The target is a response regulatory domain-containing protein from Enterobacteriaceae.

Target sequence: MINVLVVDDDAMVAELNSSFIGQVPGFHCVGTAATPQQAREFLFNSETPIYLVLLDIYMQQENGLDLLPELRQAQSSVEVIIISSAADAENIKTSLHYGVVDYLIKPFQFPRFEEALTGWRQKKSLMDNQHYYQ

Starting binder: MSEEEEREVGKRLMKEMVRRYPAYREIFKEQFGEDIDSEEAYKEFAEEFKKHLGEGSLERFLKLLKRLESQ

The two are predicted to dock like this:
Amino acid sequence: MINVLVVDDDAMVAELNSSFIGQVPGFHCVGTAATPQQAREFLFNSETPIYLVLLDIYMQQENGLDLLPELRQAQSSVEVIIISSAADAENIKTSLHYGVVDYLIKPFQFPRFEEALTGWRQKKSLMDNQHYYQ
Amino acid sequence: MSEEEEREVGKRLMKEMVRRYPAYREIFKEQFGEDIDSEEAYKEFAEEFKKHLGEGSLERFLKLLKRLESQ
């Protein structure tokens, strides 16, 4: 099971994303975080490993992109897909700077959402195939 | 839930998504046709919603919307 954390302060969007994750084979939503602080609890204070974060940029009065440098400073191997209500060149540049895997624009688009998750799984499968033991 | 009830839930969900995120209007137009305020668009949305989120999803999200409105 590929454990995914959803970080979004909109309860409707968080429930949509969590439900979508549950419909993609091999993926599991371990929780939803409505604030960067709640996300930090999942990422740094939980025994459950998280491999992928779906990260909203704007959370009330906080910028979700602030989690990106924190993950890199902790040398975490967690990968990030940005999910945003708007394509903003500044936010896209920041996302590329911190090496996010994908950048998705809301609205609700299950086929594109599924493609982002399966594309990530394909890349991970290719890397695992490089670990052959004799 | 009857077909008419599902269509009405689809209408509520579409309108709420556009209200929260106006960009949904253009995406819904591309997916369900230029007249996204039509009964046909509501029906198609409800069918797509169930297809991707499961048969009980419309009822589940209606309850969520009612909860959010009562906060």

Every structure and binding outcome here comes from a computer model, not from measurement.

Problem: In the binder's first helix, M17 rests against target M12. In its fourth, L65 grazes the same residue, and L68 grazes target A11 and M12. Does M17->L/L65->E/L68->M leave binding intact?

Solution: No, predicted binding is badly impaired, with no reliable placement on the target. A charge near greasy M12 may be costly, but the three swaps cannot be separated. The starting design remains the current lead.

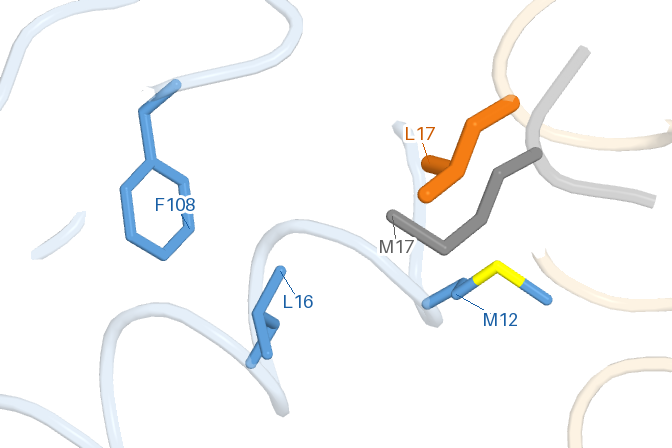
M17->L near target M12 and L16, with the old side chain gray, the new one orange and target residues blue. Only one of the repeated predictions is pictured each time, with dashes for its possible hydrogen bonds; the description keeps to bonds found in a majority of the models.

Problem: The binder's loop residue Y21 hydrogen-bonds to target D10 and K106 and touches V13. Binder I27 lies against target P107 and Q109, and binder H52 against F110. Would Y21->I/I27->M/H52->N outcompete the current lead?

Solution: No, it is predicted to lose heavily, and its position becomes uncertain. Isoleucine cannot supply tyrosine's side-chain hydrogen bonds, which is one possible cause.

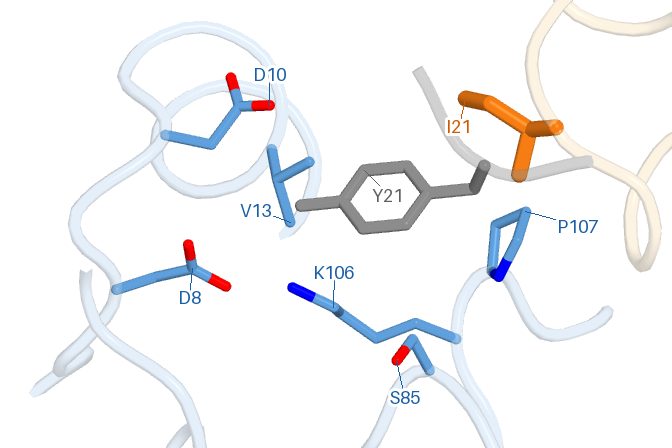
Y21->I beside target D10, V13 and K106.

Problem: Binder E16 leans on target M12, I27 on target P107 and Q109, and L64 on target A11, M12 and E15. Which direction does binding move with E16->D/I27->L/L64->M?

Solution: Steeply downward in the model, which finds no convincing complex. Each swap keeps its chemical class, so the trouble may lie in length or shape.

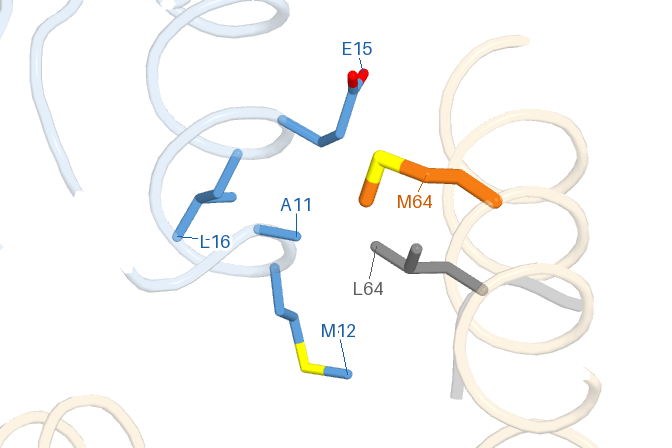
L64->M beside target A11, M12 and E15.

Problem: Binder A23 brushes target P107, H52 sits against target F110, and R60 just reaches target E15 and S19. Assess whether A23->M/H52->N/R60->T damages binding.

Solution: It does; predicted binding suffers greatly, leaving no dependable pose. H52->N features in both this round and round 2, suggesting that the ring matters beside target F110, though the swap is not isolated.

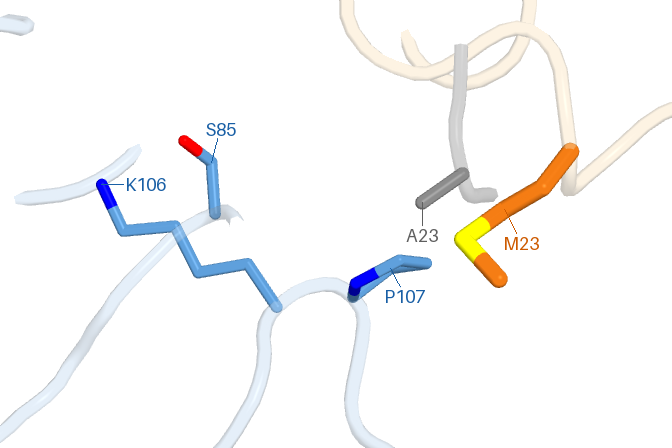
A23->M near target K106 and P107.

Problem: Binder F61 lies across target E15 and L16, while E16 meets target M12 and A23 skims target P107. Does E16->G/A23->T/F61->E leave binding intact?

Solution: No, computed binding falls sharply and the binder has no clear seat. Glutamate at 61 could repel target E15, and glycine could loosen the first helix.

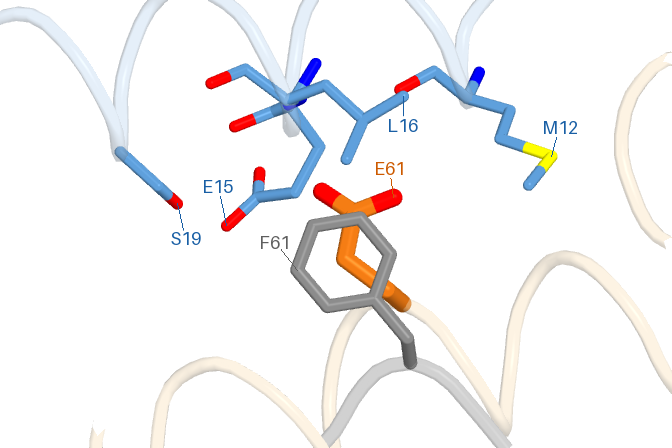
F61->E overlaid on the earlier pose, near target E15 and L16.

Problem: Binder L53, in the third helix, contacts target S19 and F20. Y21 bonds to target D10 and K106, and F61 covers target E15 and L16. Would Y21->M/L53->T/F61->R outcompete the current lead?

Solution: No, the model puts it far behind and cannot place it reliably. Arginine might pair with target E15, but that may not repay the loss of two aromatic rings.

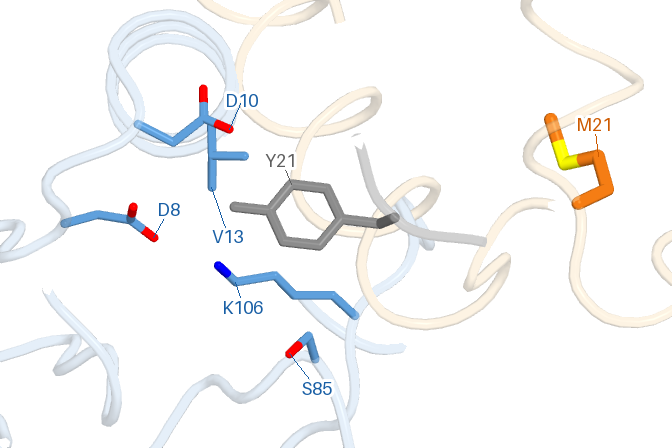
Y21->M overlaid on the earlier pose, near target D10, V13 and K106.

Problem: Binder F49, also in the third helix, presses on target L16. Which direction does binding move with F49->Y?

Solution: Far downward, by prediction, with no trustworthy pose. The only addition is a hydroxyl, which plausibly finds neither room nor a hydrogen-bond partner in this nonpolar spot.

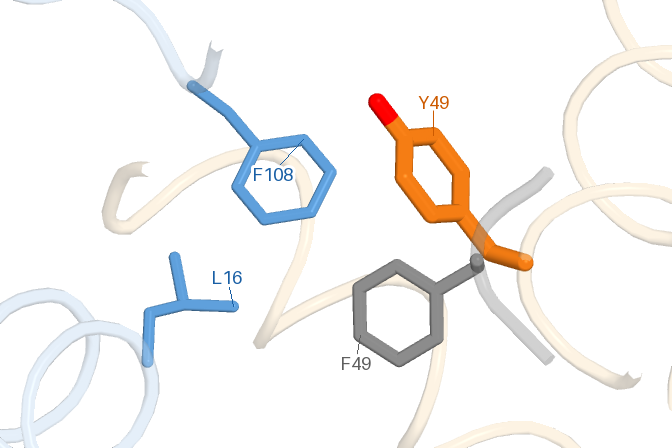
F49->Y overlaid on the earlier pose, near target L16 and F108.

Problem: Binder L13, in the first helix, makes only glancing contact with target M12. Assess whether L13->F damages binding.

Solution: It does; predicted binding suffers, though less drastically than in earlier rounds, and the pose is uncertain. The larger ring may crowd its neighbors. The starting design still leads.

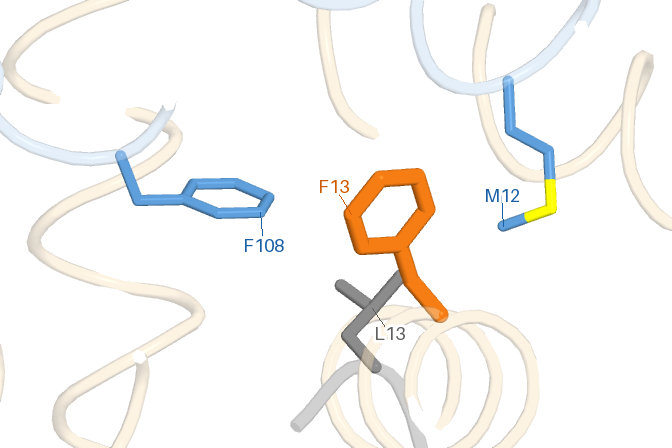
L13->F near target M12 and F108.

Problem: Binder M17 touches target M12, and L53 touches target S19 and F20. S57, in the fourth helix, has no lasting target contact. Does M17->F/L53->A/S57->V leave binding intact?

Solution: Yes, and it improves predicted binding, so this variant becomes the current lead. F17 reaches both target M12 and L16, A53 retains only target F20, and V57 grazes target S19. Binder L68 also settles against target M12. Fuller nonpolar coverage may explain the gain, but no single swap can claim it.

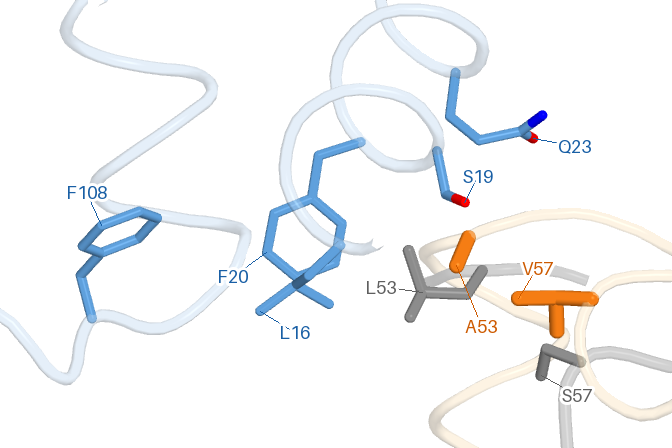
L53->A/S57->V near target S19, F20 and Q23.

Problem: Binder E16 rests on target M12. Would E16->L outcompete the current lead?

Solution: No, it is expected to lose by a wide margin, with no settled pose. Leucine looks a natural partner for methionine, so the contacts do not explain this. Glutamate's charge may help the binder's own helix.

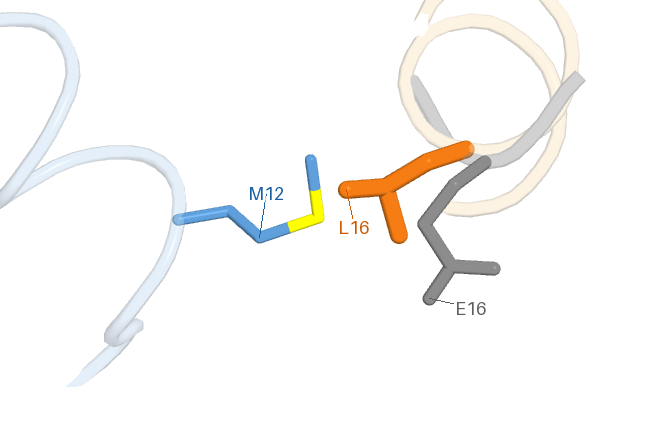
E16->L overlaid on the earlier pose, beside target M12.

Problem: Binder L13 still sits at the fringe of target M12. Which direction does binding move with L13->I?

Solution: Upward in the model, and I13 joins the current lead. It touches target M12 just as lightly, so contacts do not account for the gain. With phenylalanine faring worse here, a compact side chain may simply fit better.

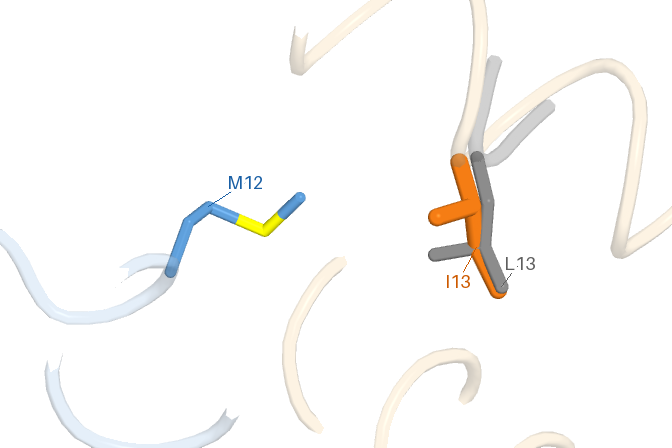
L13->I beside target M12.

Problem: In the current lead, binder F61 spans target M12, E15 and L16. Assess whether F61->L damages binding.

Solution: It does; computed binding suffers severely. L61 keeps target M12 and E15 but misses L16, and binder Y24 loses its hydrogen bond to the backbone of target F108. Being hydrophobic seems insufficient here without the ring's reach.

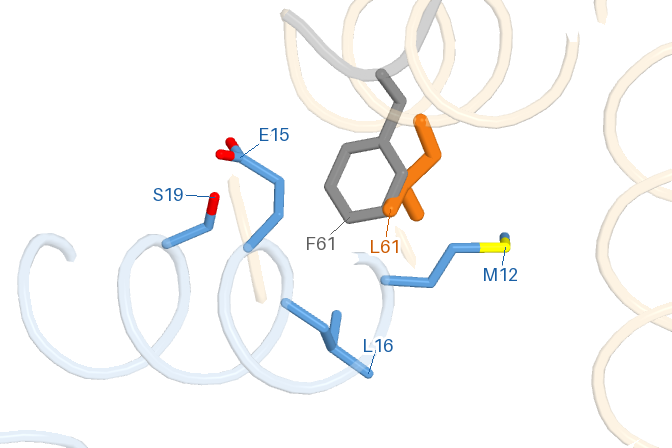
F61->L beside target M12, E15 and L16.

Problem: Binder V57 only brushes target S19. Does V57->K leave binding intact?

Solution: No, predicted binding is greatly impaired, and no credible complex emerges. Serine and valine both appear in leading designs, so a long, charged side chain may be too much for this edge.

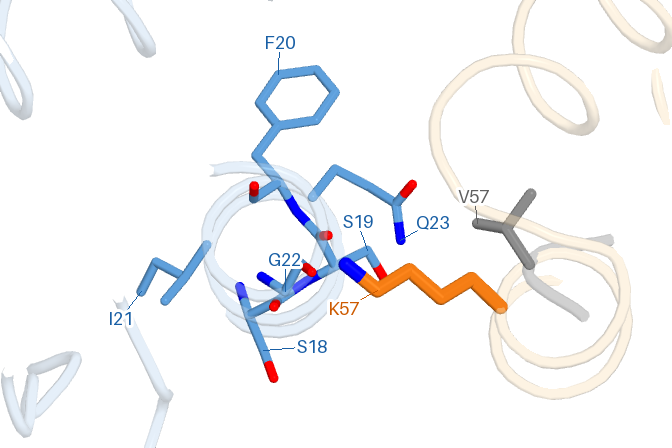
V57->K overlaid on the earlier pose, near target S19, F20 and Q23.

Problem: Binder F61 bridges target M12, E15 and L16 from within the fourth helix. Would F61->P outcompete the current lead?

Solution: No, it is predicted to trail far behind, without a well-defined pose. Like the other replacements here, proline lacks the aromatic ring, and it probably distorts the helix too.

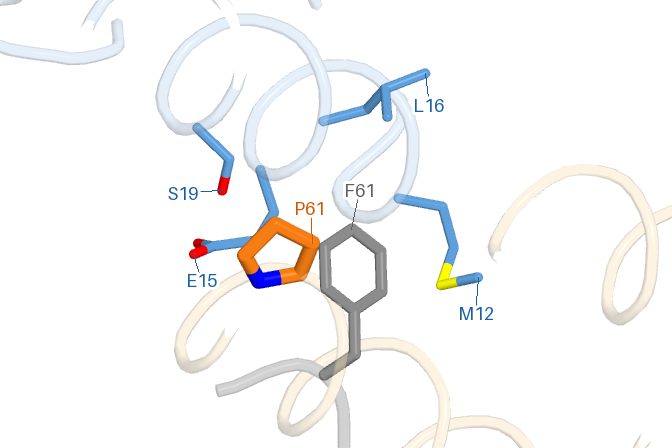
F61->P overlaid on the earlier pose, near target M12, E15 and L16.

Problem: Binder E16 meets target M12, and A53 meets target F20. Y21 bonds to target D10 and K106 and touches V13. Which direction does binding move with E16->Q/Y21->W/A53->S?

Solution: Sharply downward in the prediction, with the placement in doubt. Tryptophan stays aromatic but is bulkier and lacks the hydroxyl, although either companion swap could be responsible.

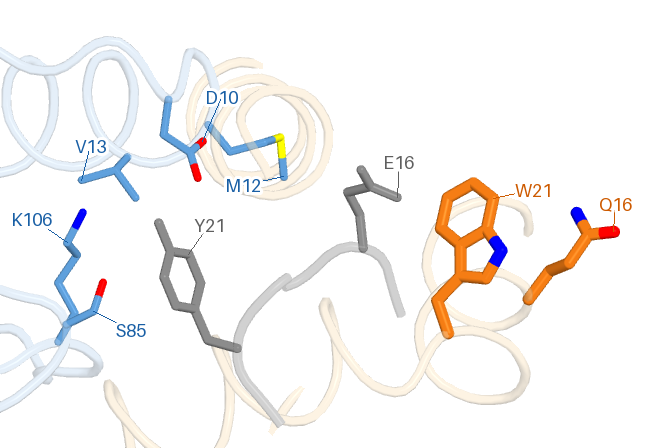
E16->Q/Y21->W overlaid on the earlier pose, near target D10, M12 and K106.

Problem: Binder R20 forms a salt bridge with target D10 and lies against M12, which binder L65 and L68 also touch. Assess whether R20->Q/L65->W/L68->V damages binding.

Solution: It does; modelled binding suffers heavily, and no firm pose remains. Neutral glutamine cannot make the salt bridge, and the other swaps may spoil the fit around target M12.

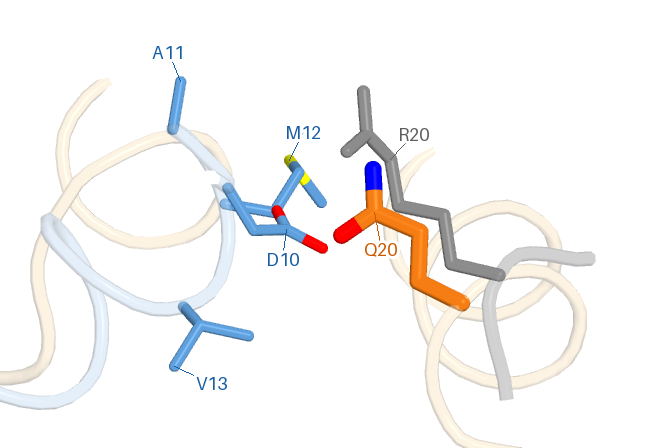
R20->Q overlaid on the earlier pose, near target D10 and M12.

Problem: Binder I27, in the second helix, contacts target P107 and Q109. Does I27->M leave binding intact?

Solution: Yes, and predicted binding improves, making this the current lead. M27 adds target F108 to those contacts, and binder Q31 now meets target Q109. Binder Y21 stops packing against target K106, and Y24 gives up its bond to the target F108 backbone. Flexible methionine may follow this loop more closely. The loss in round 2, which included this swap, therefore probably came from its companions or the different background.

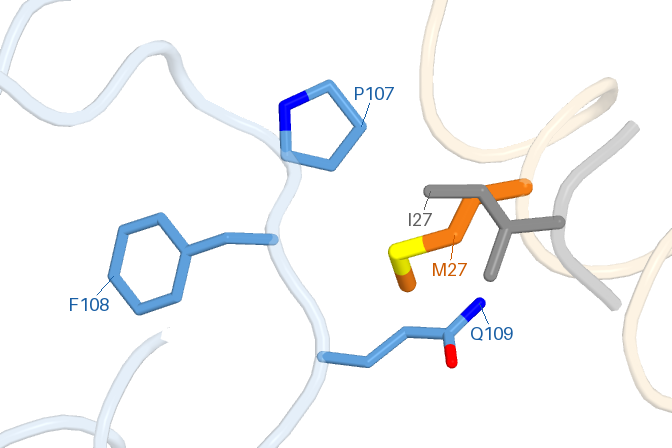
I27->M beside target P107, F108 and Q109.

Problem: Binder F17 covers target M12 and L16, and L65 touches target M12. R60 now has a salt bridge to target E15 and a hydrogen bond to S19. Would F17->M/R60->A/L65->F outcompete the current lead?

Solution: No, the model has it losing badly, with no reliable pose. Alanine can make neither of arginine's bonds, and methionine may cover less of the target, but their shares of the loss are unknown.

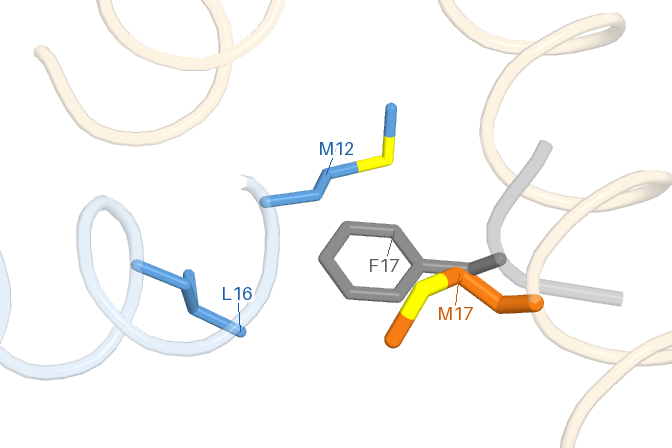
F17->M beside target M12 and L16.

The best design is the round 17 variant, carrying L13->I/M17->F/I27->M/L53->A/S57->V. It is predicted to bind far better than the start, with a confidently modelled interface.

Final binder: MSEEEEREVGKRIMKEFVRRYPAYREMFKEQFGEDIDSEEAYKEFAEEFKKHAGEGVLERFLKLLKRLESQ

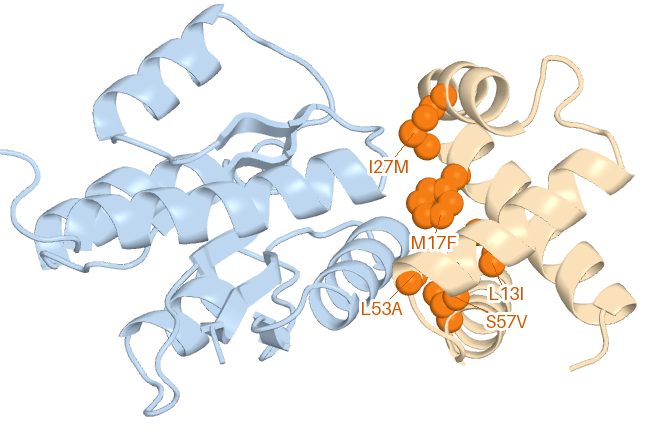
The final complex, with the target pale blue, the binder pale orange and side chains that differ from the start as orange spheres.

The predictions favor close nonpolar packing around target M12 and L16. Binder F17 and F61 touch both, F49 covers target L16, and L64, L65 and L68 gather around target M12. Single swaps support phenylalanine at binder positions 49 and 61, isoleucine at 13 and glutamate at 16.

They also favor polar partners beside that patch: binder R20 and Y21 for target D10, and binder R60 for target E15 and S19. Along the target's P107 to Q109 loop, flexible M27 is preferred, flanked by binder A23, Y24 and Q31. Binder H52 meets target F110, and small A53 suffices against target F20. Of these, only M27 has a round to itself, so the rest are less certain.

The model disfavors a hydroxyl on the ring at binder position 49, a ring at 13, leucine at 16, lysine at 57 and every tested replacement of F61. Even chemically similar swaps can carry large predicted costs on this target, so exact shape appears to matter alongside chemistry.